# Point mutations in a 71-residue minibinder against a bacterial thioredoxin domain-containing protein

The target is a thioredoxin domain-containing protein from Bacteria.

Target sequence: MLYYKSYGRQGLKQSAAVGARPLPTWRYRKNPLKKRSQAMAEINWRDSWDSALEEAKKENRRVLLELYMDGCPHCMRLHSETHADAGVVQEVNSKYIPVRLDGRKNMDIVKKFNVTGAPTTLVFEADGQEVQRFPGYYSPADYLKQLEKAG

Starting binder sequence: DPNLSPEERRRIVDRAVRDAVGRLEQALRAPPEERRRLFNETARALDPVGPYLTEFQKAILSSRFQDLAQQ

Folding the sequences together gives this model.
């Protein structure tokens, strides 16, 4: 109780009505070098759960959700090593609508799916049904094995 | 317990967090007196593991306690 009494701003306070501030385009562009020969070497992460799910329904694809947090060592390792692996990139981009969300900024999603650790990878059918989850770091080969378990 | 390996301690902490999240979810659906009891019991259960919570775990727990406080 004492540990959590001063948990900062609550939903009752308007902490920052800066919704008019645009995202920096140079930081938000997920593929500024689209014509590079390595465009296929990066997972094409979306940044909105709702948009990813809508796209998945239109394309009849699964959603791959990665929940992470800045400063999380295993999240950084997963992203820099496993998500950068060419085999993983090809599998994810070809079969899934991938979405990567900061859990702190998306606590509603974290609670909705009852995620209790980062990183956590979740797989959903296009209708939103969860079919797989695996928390923690996985090497490229083990990551692909986890995806295979989803069917 | 000072004799726990870091791996054993991590397992215990992670389990405590999962249990706490479950109790706080239960508390959201509980009558006010039981909600208050579950809130207090959960906070006490977390005290010994507090130093070992990850920032992600702190964020999750803080948000869930806040949900109860707003009822």
């Amino acid at each position: 109780m004492l540990y959590y009494k001063s948990y900062g701003r609550q939903g009752l306070k308007q902490s920052a009505a800066v919704g008019a501030r645009p995202l920096p385009t140079w930081r938000y562009r997920k593929n500024p070098l689209k014509k590079r020969s390595q465009a296929m070497a990066e997972i094409n992460w979306r940044d909105s759960w709702d948009s990813a799910l809508e796209e998945a329904k239109k394309e009849n694809r699964r959603v791959l959700l990665e929940l992470y947090m800045d400063g999380c060592p295993h999240c950084m390792r997963l992203h820099s090593e496993t998500h950068a692996d060419a085999g993983v990139v090809q599998e994810v981009n070809s079969k899934y609508i991938p979405v990567r969300l900061d859990g702190r900024k998306n606590m509603d999603i974290v609670k909705k799916f009852n995620v209790t650790g980062a990183p956590t990878t979740l797989v959903f059918e296009a209708d939103g049904q969860e079919v797989q989850r695996f928390p923690g770091y996985y090497s490229p080969a083990d990551y692909l094995k986890q995806l295979e378990k989803a069917g | 317990d000072p004799n726990l390996s870091p791996e054993e301690r991590r397992r215990i902490v992670d389990r405590a967090v999962r249990d706490a999240v479950g109790r706080l979810e239960q508390a959201l659906r509980a009558p006010p007196e039981e909600r208050r009891r579950l809130f207090n019991e959960t906070a006490r259960a977390l005290d010994p593991v507090g130093p070992y919570l990850t920032e992600f775990q702190k964020a999750i727990l803080s948000s869930r306690f806040q949900d109860l406080a707003q009822q």

All structures and binding effects described here are computed, not measured, and any of them could be wrong.

## 1. Q66W

The first variant changed binder residue Q66, on helix 3, to tryptophan. In the starting design, which was the first incumbent, Q66 made only a glancing contact with target Q10. The mutation was predicted to destabilize the complex by a large margin, so the starting design remained the incumbent. The model no longer settled on a reliable binding mode, leaving no new contacts to read. A likely reason is size: the large aromatic ring may not fit where a modest polar side chain did.

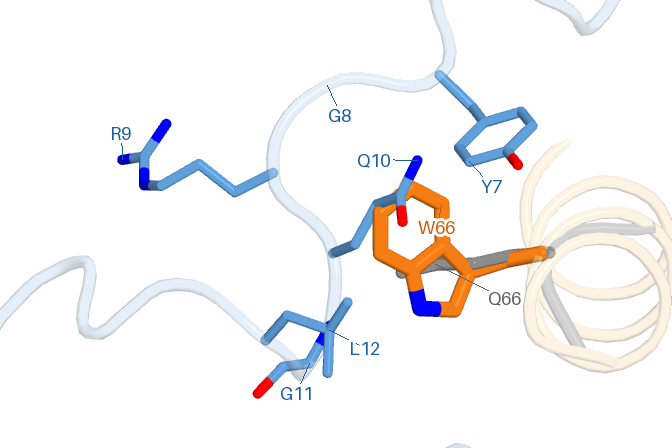
Close-up of Q66W laid onto the earlier design's pose, with the old side chain in gray, the new one in orange and target residues Y7, G8, R9, Q10, G11 and L12 in blue. These views use one predicted model apiece and draw its polar contacts as dashes; the text follows the consensus of the predictions, so the two can differ.

## 2. K58W

Binder K58, also on helix 3, had no lasting contact with the target. Replacing it with tryptophan was expected to hurt binding, and the incumbent was kept. W58 did find a partner, stacking up against target Y7. One aromatic contact was evidently not enough in the model, and the contacts don't show what it cost elsewhere.

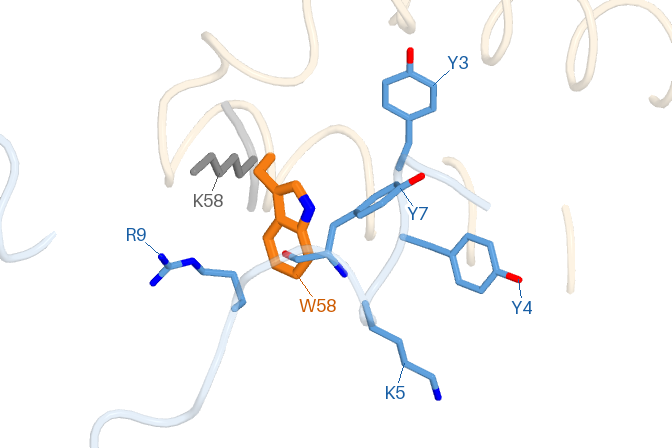
Close-up of K58W with target residues Y3, Y4, K5, Y7 and R9.

## 3. Q70T

Q70 sits near the end of binder helix 3 and had no steady contact with the target. This variant shortened it to threonine. The calculation saw practically no difference, and the incumbent stayed. T70 didn't reach the target either, which fits a position where a swap between two uncharged polar residues matters little.

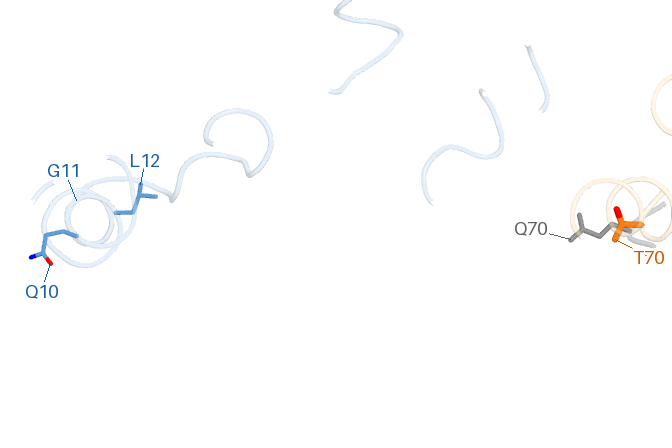
Close-up of Q70T with target residues Q10, G11 and L12.

## 4. A59M

Binder A59, on helix 3, only brushed against target M107. The mutation put a long, flexible, hydrophobic methionine there. It was favored by the calculation, and the A59M variant became the incumbent. M59 was modelled against target M69, G103, R104 and M107, while neighboring binder residue I60 gave up its contact with V110. The probable gain is the larger nonpolar surface that methionine offers to a patch containing two target methionines.

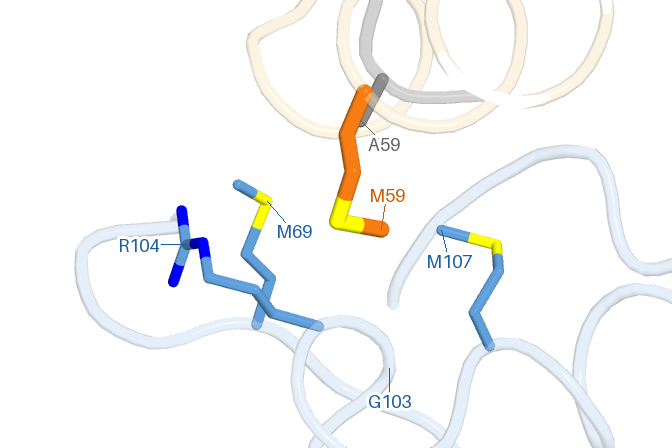
Close-up of A59M with target residues M69, G103, R104 and M107.

## 5. F56A

Binder F56, on helix 3, lay against target M69, V110, V115, T116, G117 and A118, the broadest set of contacts of any binder residue. This variant cut it back to alanine. The complex was predicted to be strongly destabilized, and F56 was retained in the incumbent. No trustworthy pose came out of the model. The simplest inference is that alanine is too small to replace the hydrophobic contact of the phenyl ring.

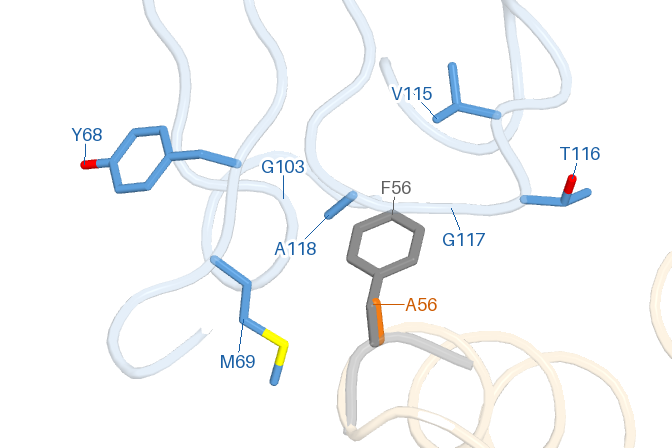
Close-up of F56A laid onto the earlier design's pose, with target residues Y68, M69, G103, V115, T116, G117 and A118.

## 6. D67V

Binder D67, on helix 3, formed a salt bridge with target K111. Valine took its place in this variant. The calculation disfavored the change heavily, so the incumbent kept its aspartate. The binding mode became uncertain, with no replacement contacts to report. Valine carries no charge and cannot pair with the lysine, which probably explains much of the loss.

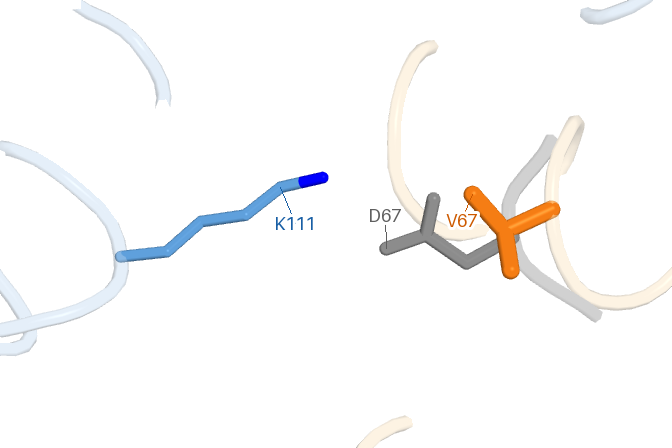
Close-up of D67V laid onto the earlier design's pose, with target residue K111.

## 7. M59D

This variant returned to position 59, where the incumbent's methionine covered target M69, G103, R104 and M107, and tested aspartate. The mutation was expected to hurt badly, and M59 stayed. The model lost its confident pose. Although R104 is close by and positively charged, a short, charged side chain is presumably a poor match for the two methionines in the same patch.

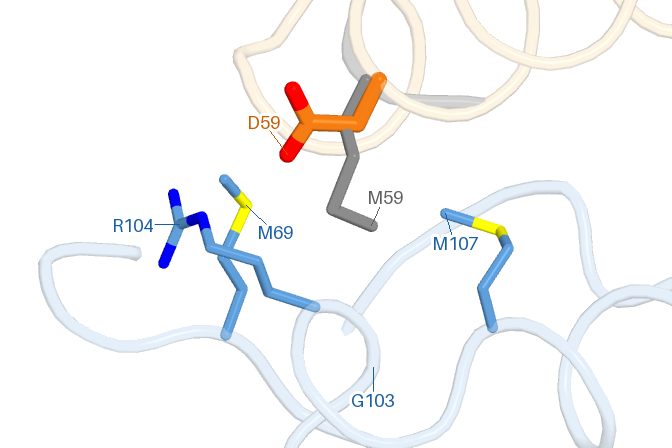
Close-up of M59D laid onto the earlier design's pose, with target residues M69, G103, R104 and M107.

## 8. L61Q

Binder L61 is on helix 3 but had no steady contact with the target. Here it became glutamine. Despite that lack of contact, the variant was predicted to be far worse than the incumbent, which was left unchanged. The pose could no longer be assigned with confidence. Target contacts don't explain this. One possibility is that the nonpolar leucine supports the binder's own fold, where a polar residue would be unwelcome.

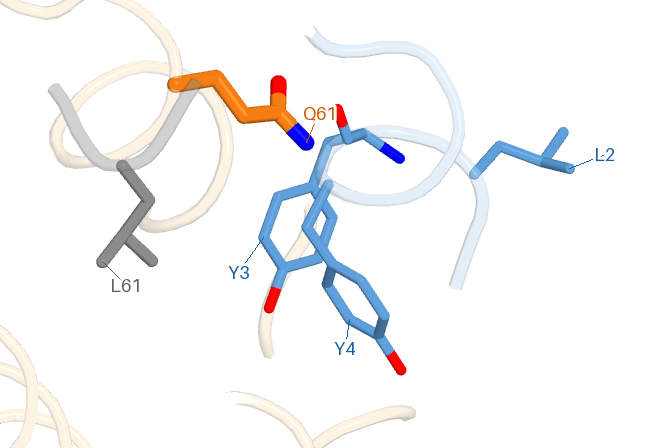
Close-up of L61Q laid onto the earlier design's pose, with target residues L2, Y3 and Y4.

## 9. V21H

On helix 1, binder V21 lightly touched target N114 and T116. The variant introduced histidine, which is larger and more polar. The calculation disfavored it, and the incumbent kept V21. H21 did press against T116, but the whole pose shifted: I60 picked up V110 and K111 and F65 gained Y3, while contacts from R18 and I60 to T116 and from S63 to M107 disappeared. The bulkier ring may have forced this rearrangement, though the mixed contacts don't settle it.

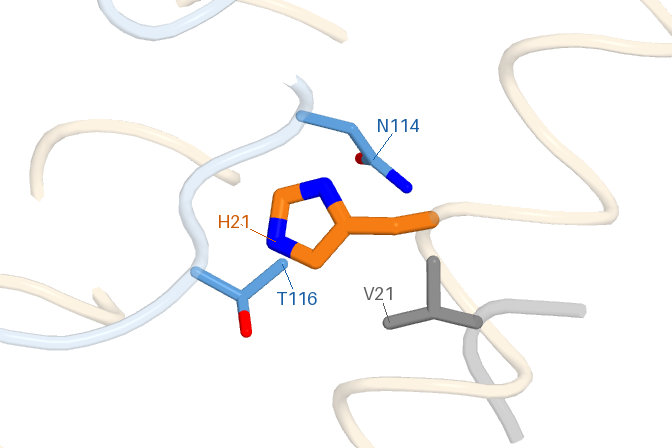
Close-up of V21H with target residues N114 and T116.

## 10. I60K

Binder I60, on helix 3, sat against target M107 and T116. This variant replaced the isoleucine with lysine. A large destabilization was predicted, and the incumbent held. No dependable pose remained. A positive charge is likely to be costly in a mostly nonpolar spot, and target K111 is nearby to repel it.

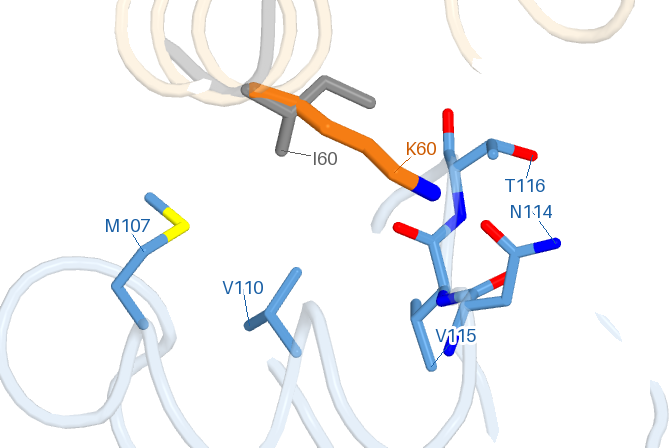
Close-up of I60K laid onto the earlier design's pose, with target residues M107, V110, N114, V115 and T116.

## 11. E25Q

Binder E25, on helix 1, made no steady contact with the target. Glutamine keeps nearly the same size but removes the negative charge. The mutation was predicted to stabilize the complex, and the E25Q variant became the new incumbent, with M59 still in place. Q25 came just close enough to graze target N114. So slight a contact hardly accounts for the gain, and the reason stays open.

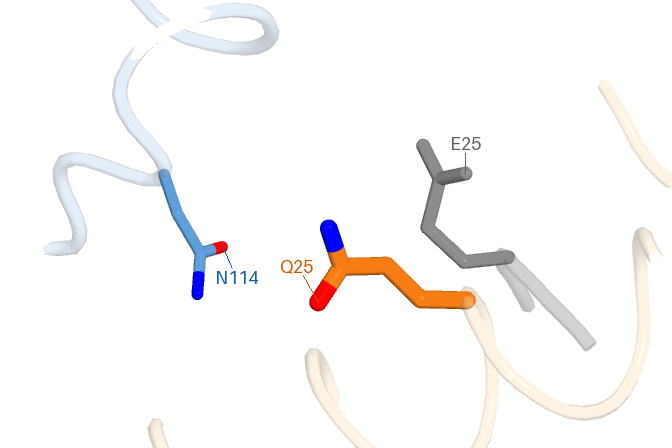
Close-up of E25Q with target residue N114.

## 12. S63Y

Binder S63, on helix 3, touched target M107 and hydrogen-bonded to K111. The variant put a tyrosine there. It was expected to hurt, and the incumbent kept its serine. Y63 lay against both M107 and K111, but the hydrogen bond from position 63 was gone, as was the one between neighboring R64 and the backbone of K111. The extra bulk probably disturbed polar contacts that the small serine had allowed.

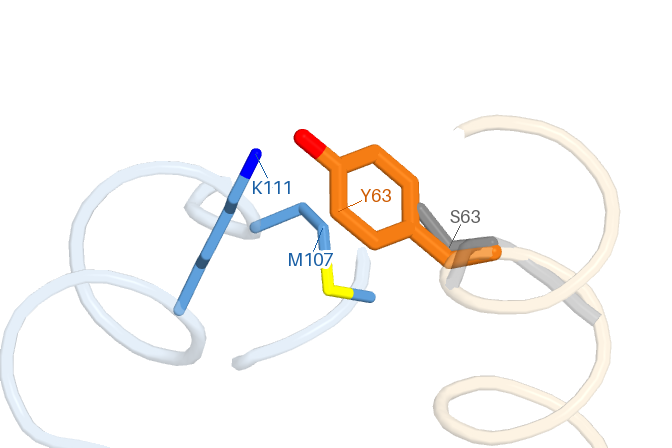
Close-up of S63Y with target residues M107 and K111.

## 13. L53D

Binder L53 lies in the loop before helix 3 and rested against target Y3. In this variant it became aspartate. The calculation disfavored the change by a wide margin, and the incumbent was unchanged. The model gave no clear binding mode. Exchanging a nonpolar side chain for a charged one beside an aromatic residue is a plausible cause.

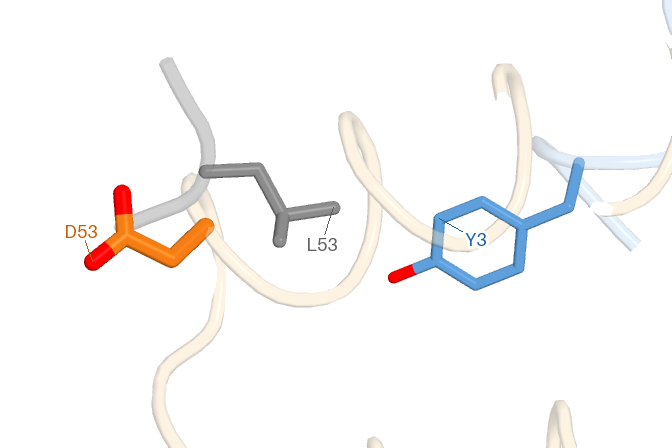
Close-up of L53D laid onto the earlier design's pose, with target residue Y3.

## 14. L68V

Binder L68, on helix 3, had no steady contact with the target. Valine is a slightly smaller hydrophobic residue. The swap was expected to help, and L68V joined M59 and Q25 in the incumbent. V68 made no steady target contact either, so the interface doesn't explain the improvement. Any effect would have to be indirect.

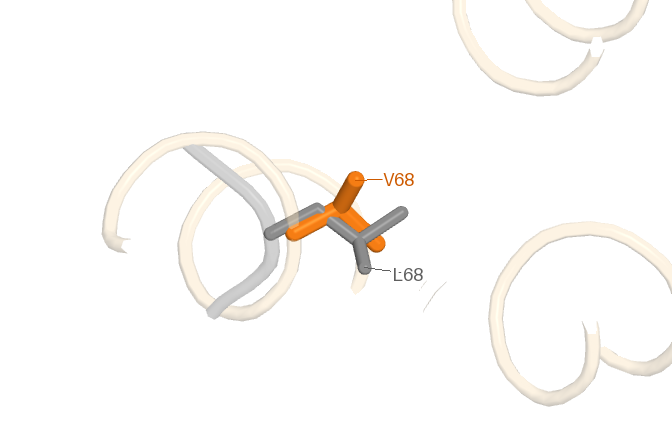
Close-up of L68V, with no target residue close enough to be drawn.

## 15. R44Y

Binder R44, on helix 2, was not in steady contact with the target. The variant exchanged its positive charge for an aromatic ring. Predicted binding was essentially unchanged, and the incumbent stayed. The pose moved somewhat, yet Y44 still had no lasting target contact, consistent with a position outside the interface.

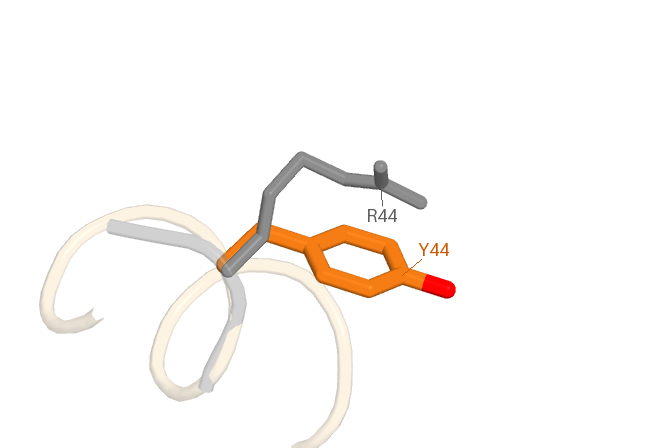
Close-up of R44Y, with no target residue close enough to be drawn.

## 16. E55A

Binder E55, on helix 3, had formed a salt bridge with target R104 in the starting design, but in the incumbent it only skimmed M69. Alanine replaced it here. The calculation rated the two about equal, so E55 was kept. A55 settled against M69. With the salt bridge already absent, removing the charge probably had little left to cost.

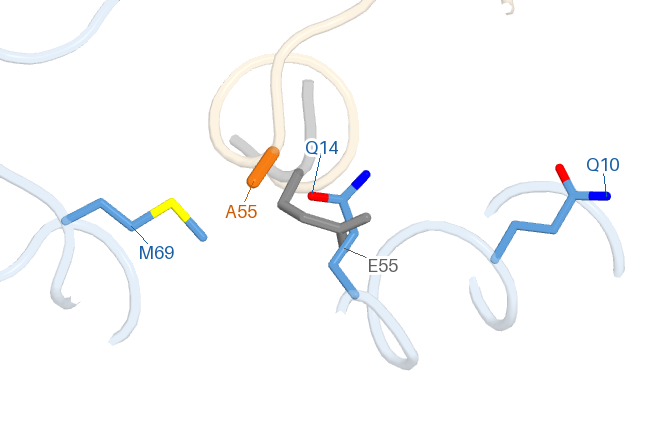
Close-up of E55A with target residues Q10, Q14 and M69.

## 17. I60V

Position 60 came up again. The incumbent's I60 was in contact with target T116, and the variant trimmed it to valine. This was favored by the calculation, and I60V was carried into the incumbent. V60 came only lightly near M107, V110 and V115, the pose shifted, and R18 lost its contact with T116. Fewer contacts don't explain a gain. Perhaps the smaller side chain allowed a better overall fit while staying hydrophobic.

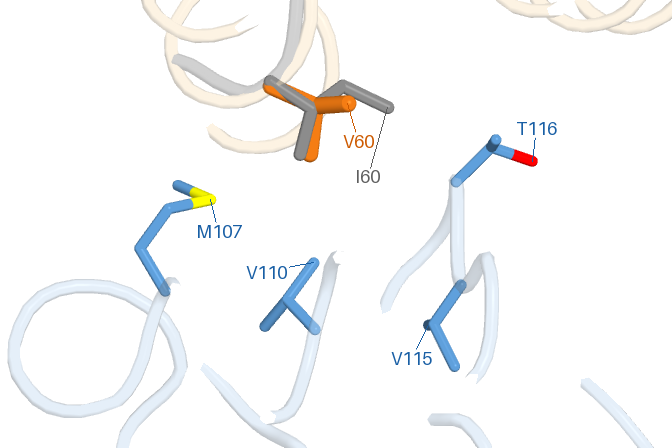
Close-up of I60V with target residues M107, V110, V115 and T116.

## 18. A43K

Binder A43, on helix 2, had no steady contact with the target. The variant placed a long, positively charged lysine there. It was predicted to be neutral, and the incumbent kept its alanine. K43 found no lasting target partner, which fits the flat result.

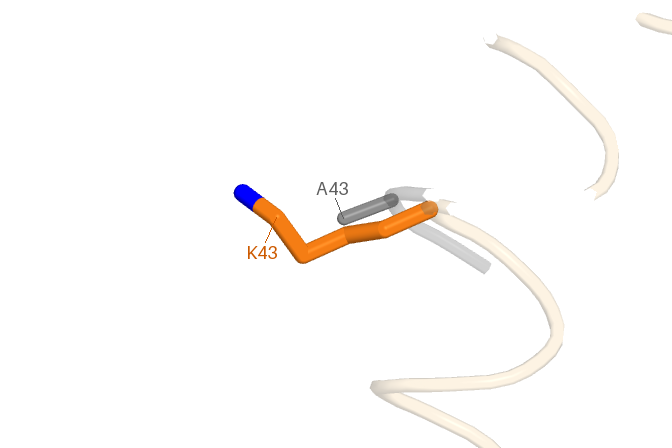
Close-up of A43K, with no target residue close enough to be drawn.

## 19. T42S

Next to it on helix 2, binder T42 also lacked steady target contact. Serine keeps the hydroxyl group and drops a methyl. Predicted binding hardly moved, and the incumbent was retained. S42 made no steady contact either, so this small change gave the interface little to respond to.

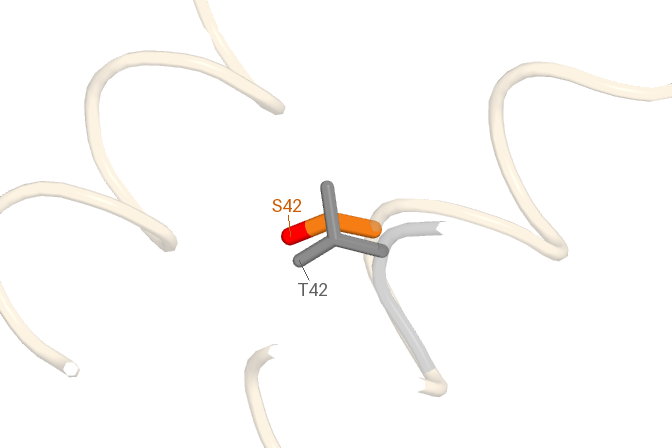
Close-up of T42S, with no target residue close enough to be drawn.

## The final design and what this target wants

The best design overall carries A59M/E25Q/L68V/I60V, and it is predicted to bind far better than the starting design.

Final binder sequence: DPNLSPEERRRIVDRAVRDAVGRLQQALRAPPEERRRLFNETARALDPVGPYLTEFQKMVLSSRFQDVAQQ

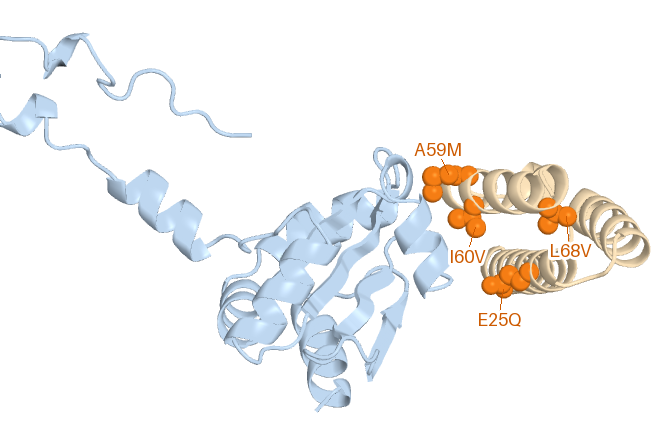
The whole final complex, with the target in pale blue, the binder in pale orange and the side chains that differ from the start as orange spheres.

The predictions favor a binder whose helix 3 carries most of the interface. Position 56 wants a large hydrophobic side chain: F56 covers target M69, V110, V115, T116, G117 and A118, and alanine was strongly disfavored. Position 59 favors methionine against M69, G103, R104 and M107, over both alanine and aspartate. Position 60 should stay hydrophobic, with valine preferred to isoleucine and lysine strongly disfavored.

Around target K111, the computed preference is polar. D67 supplies a negative charge, S63 is small and hydrogen-bonds to K111, and R64 hydrogen-bonds to the K111 backbone and to N114, though R64 itself was never varied. On helix 1, V21 against T116 was preferred to histidine. E55 touches M69 but tolerated alanine.

The main things to avoid are charge in the hydrophobic patch, loss of the negative charge facing K111, and bulky aromatics at positions 58, 63 and 66. Residues off the interface still deserve care: L61Q was predicted to be very damaging, while E25Q and L68V were expected to help for reasons the contacts don't reveal.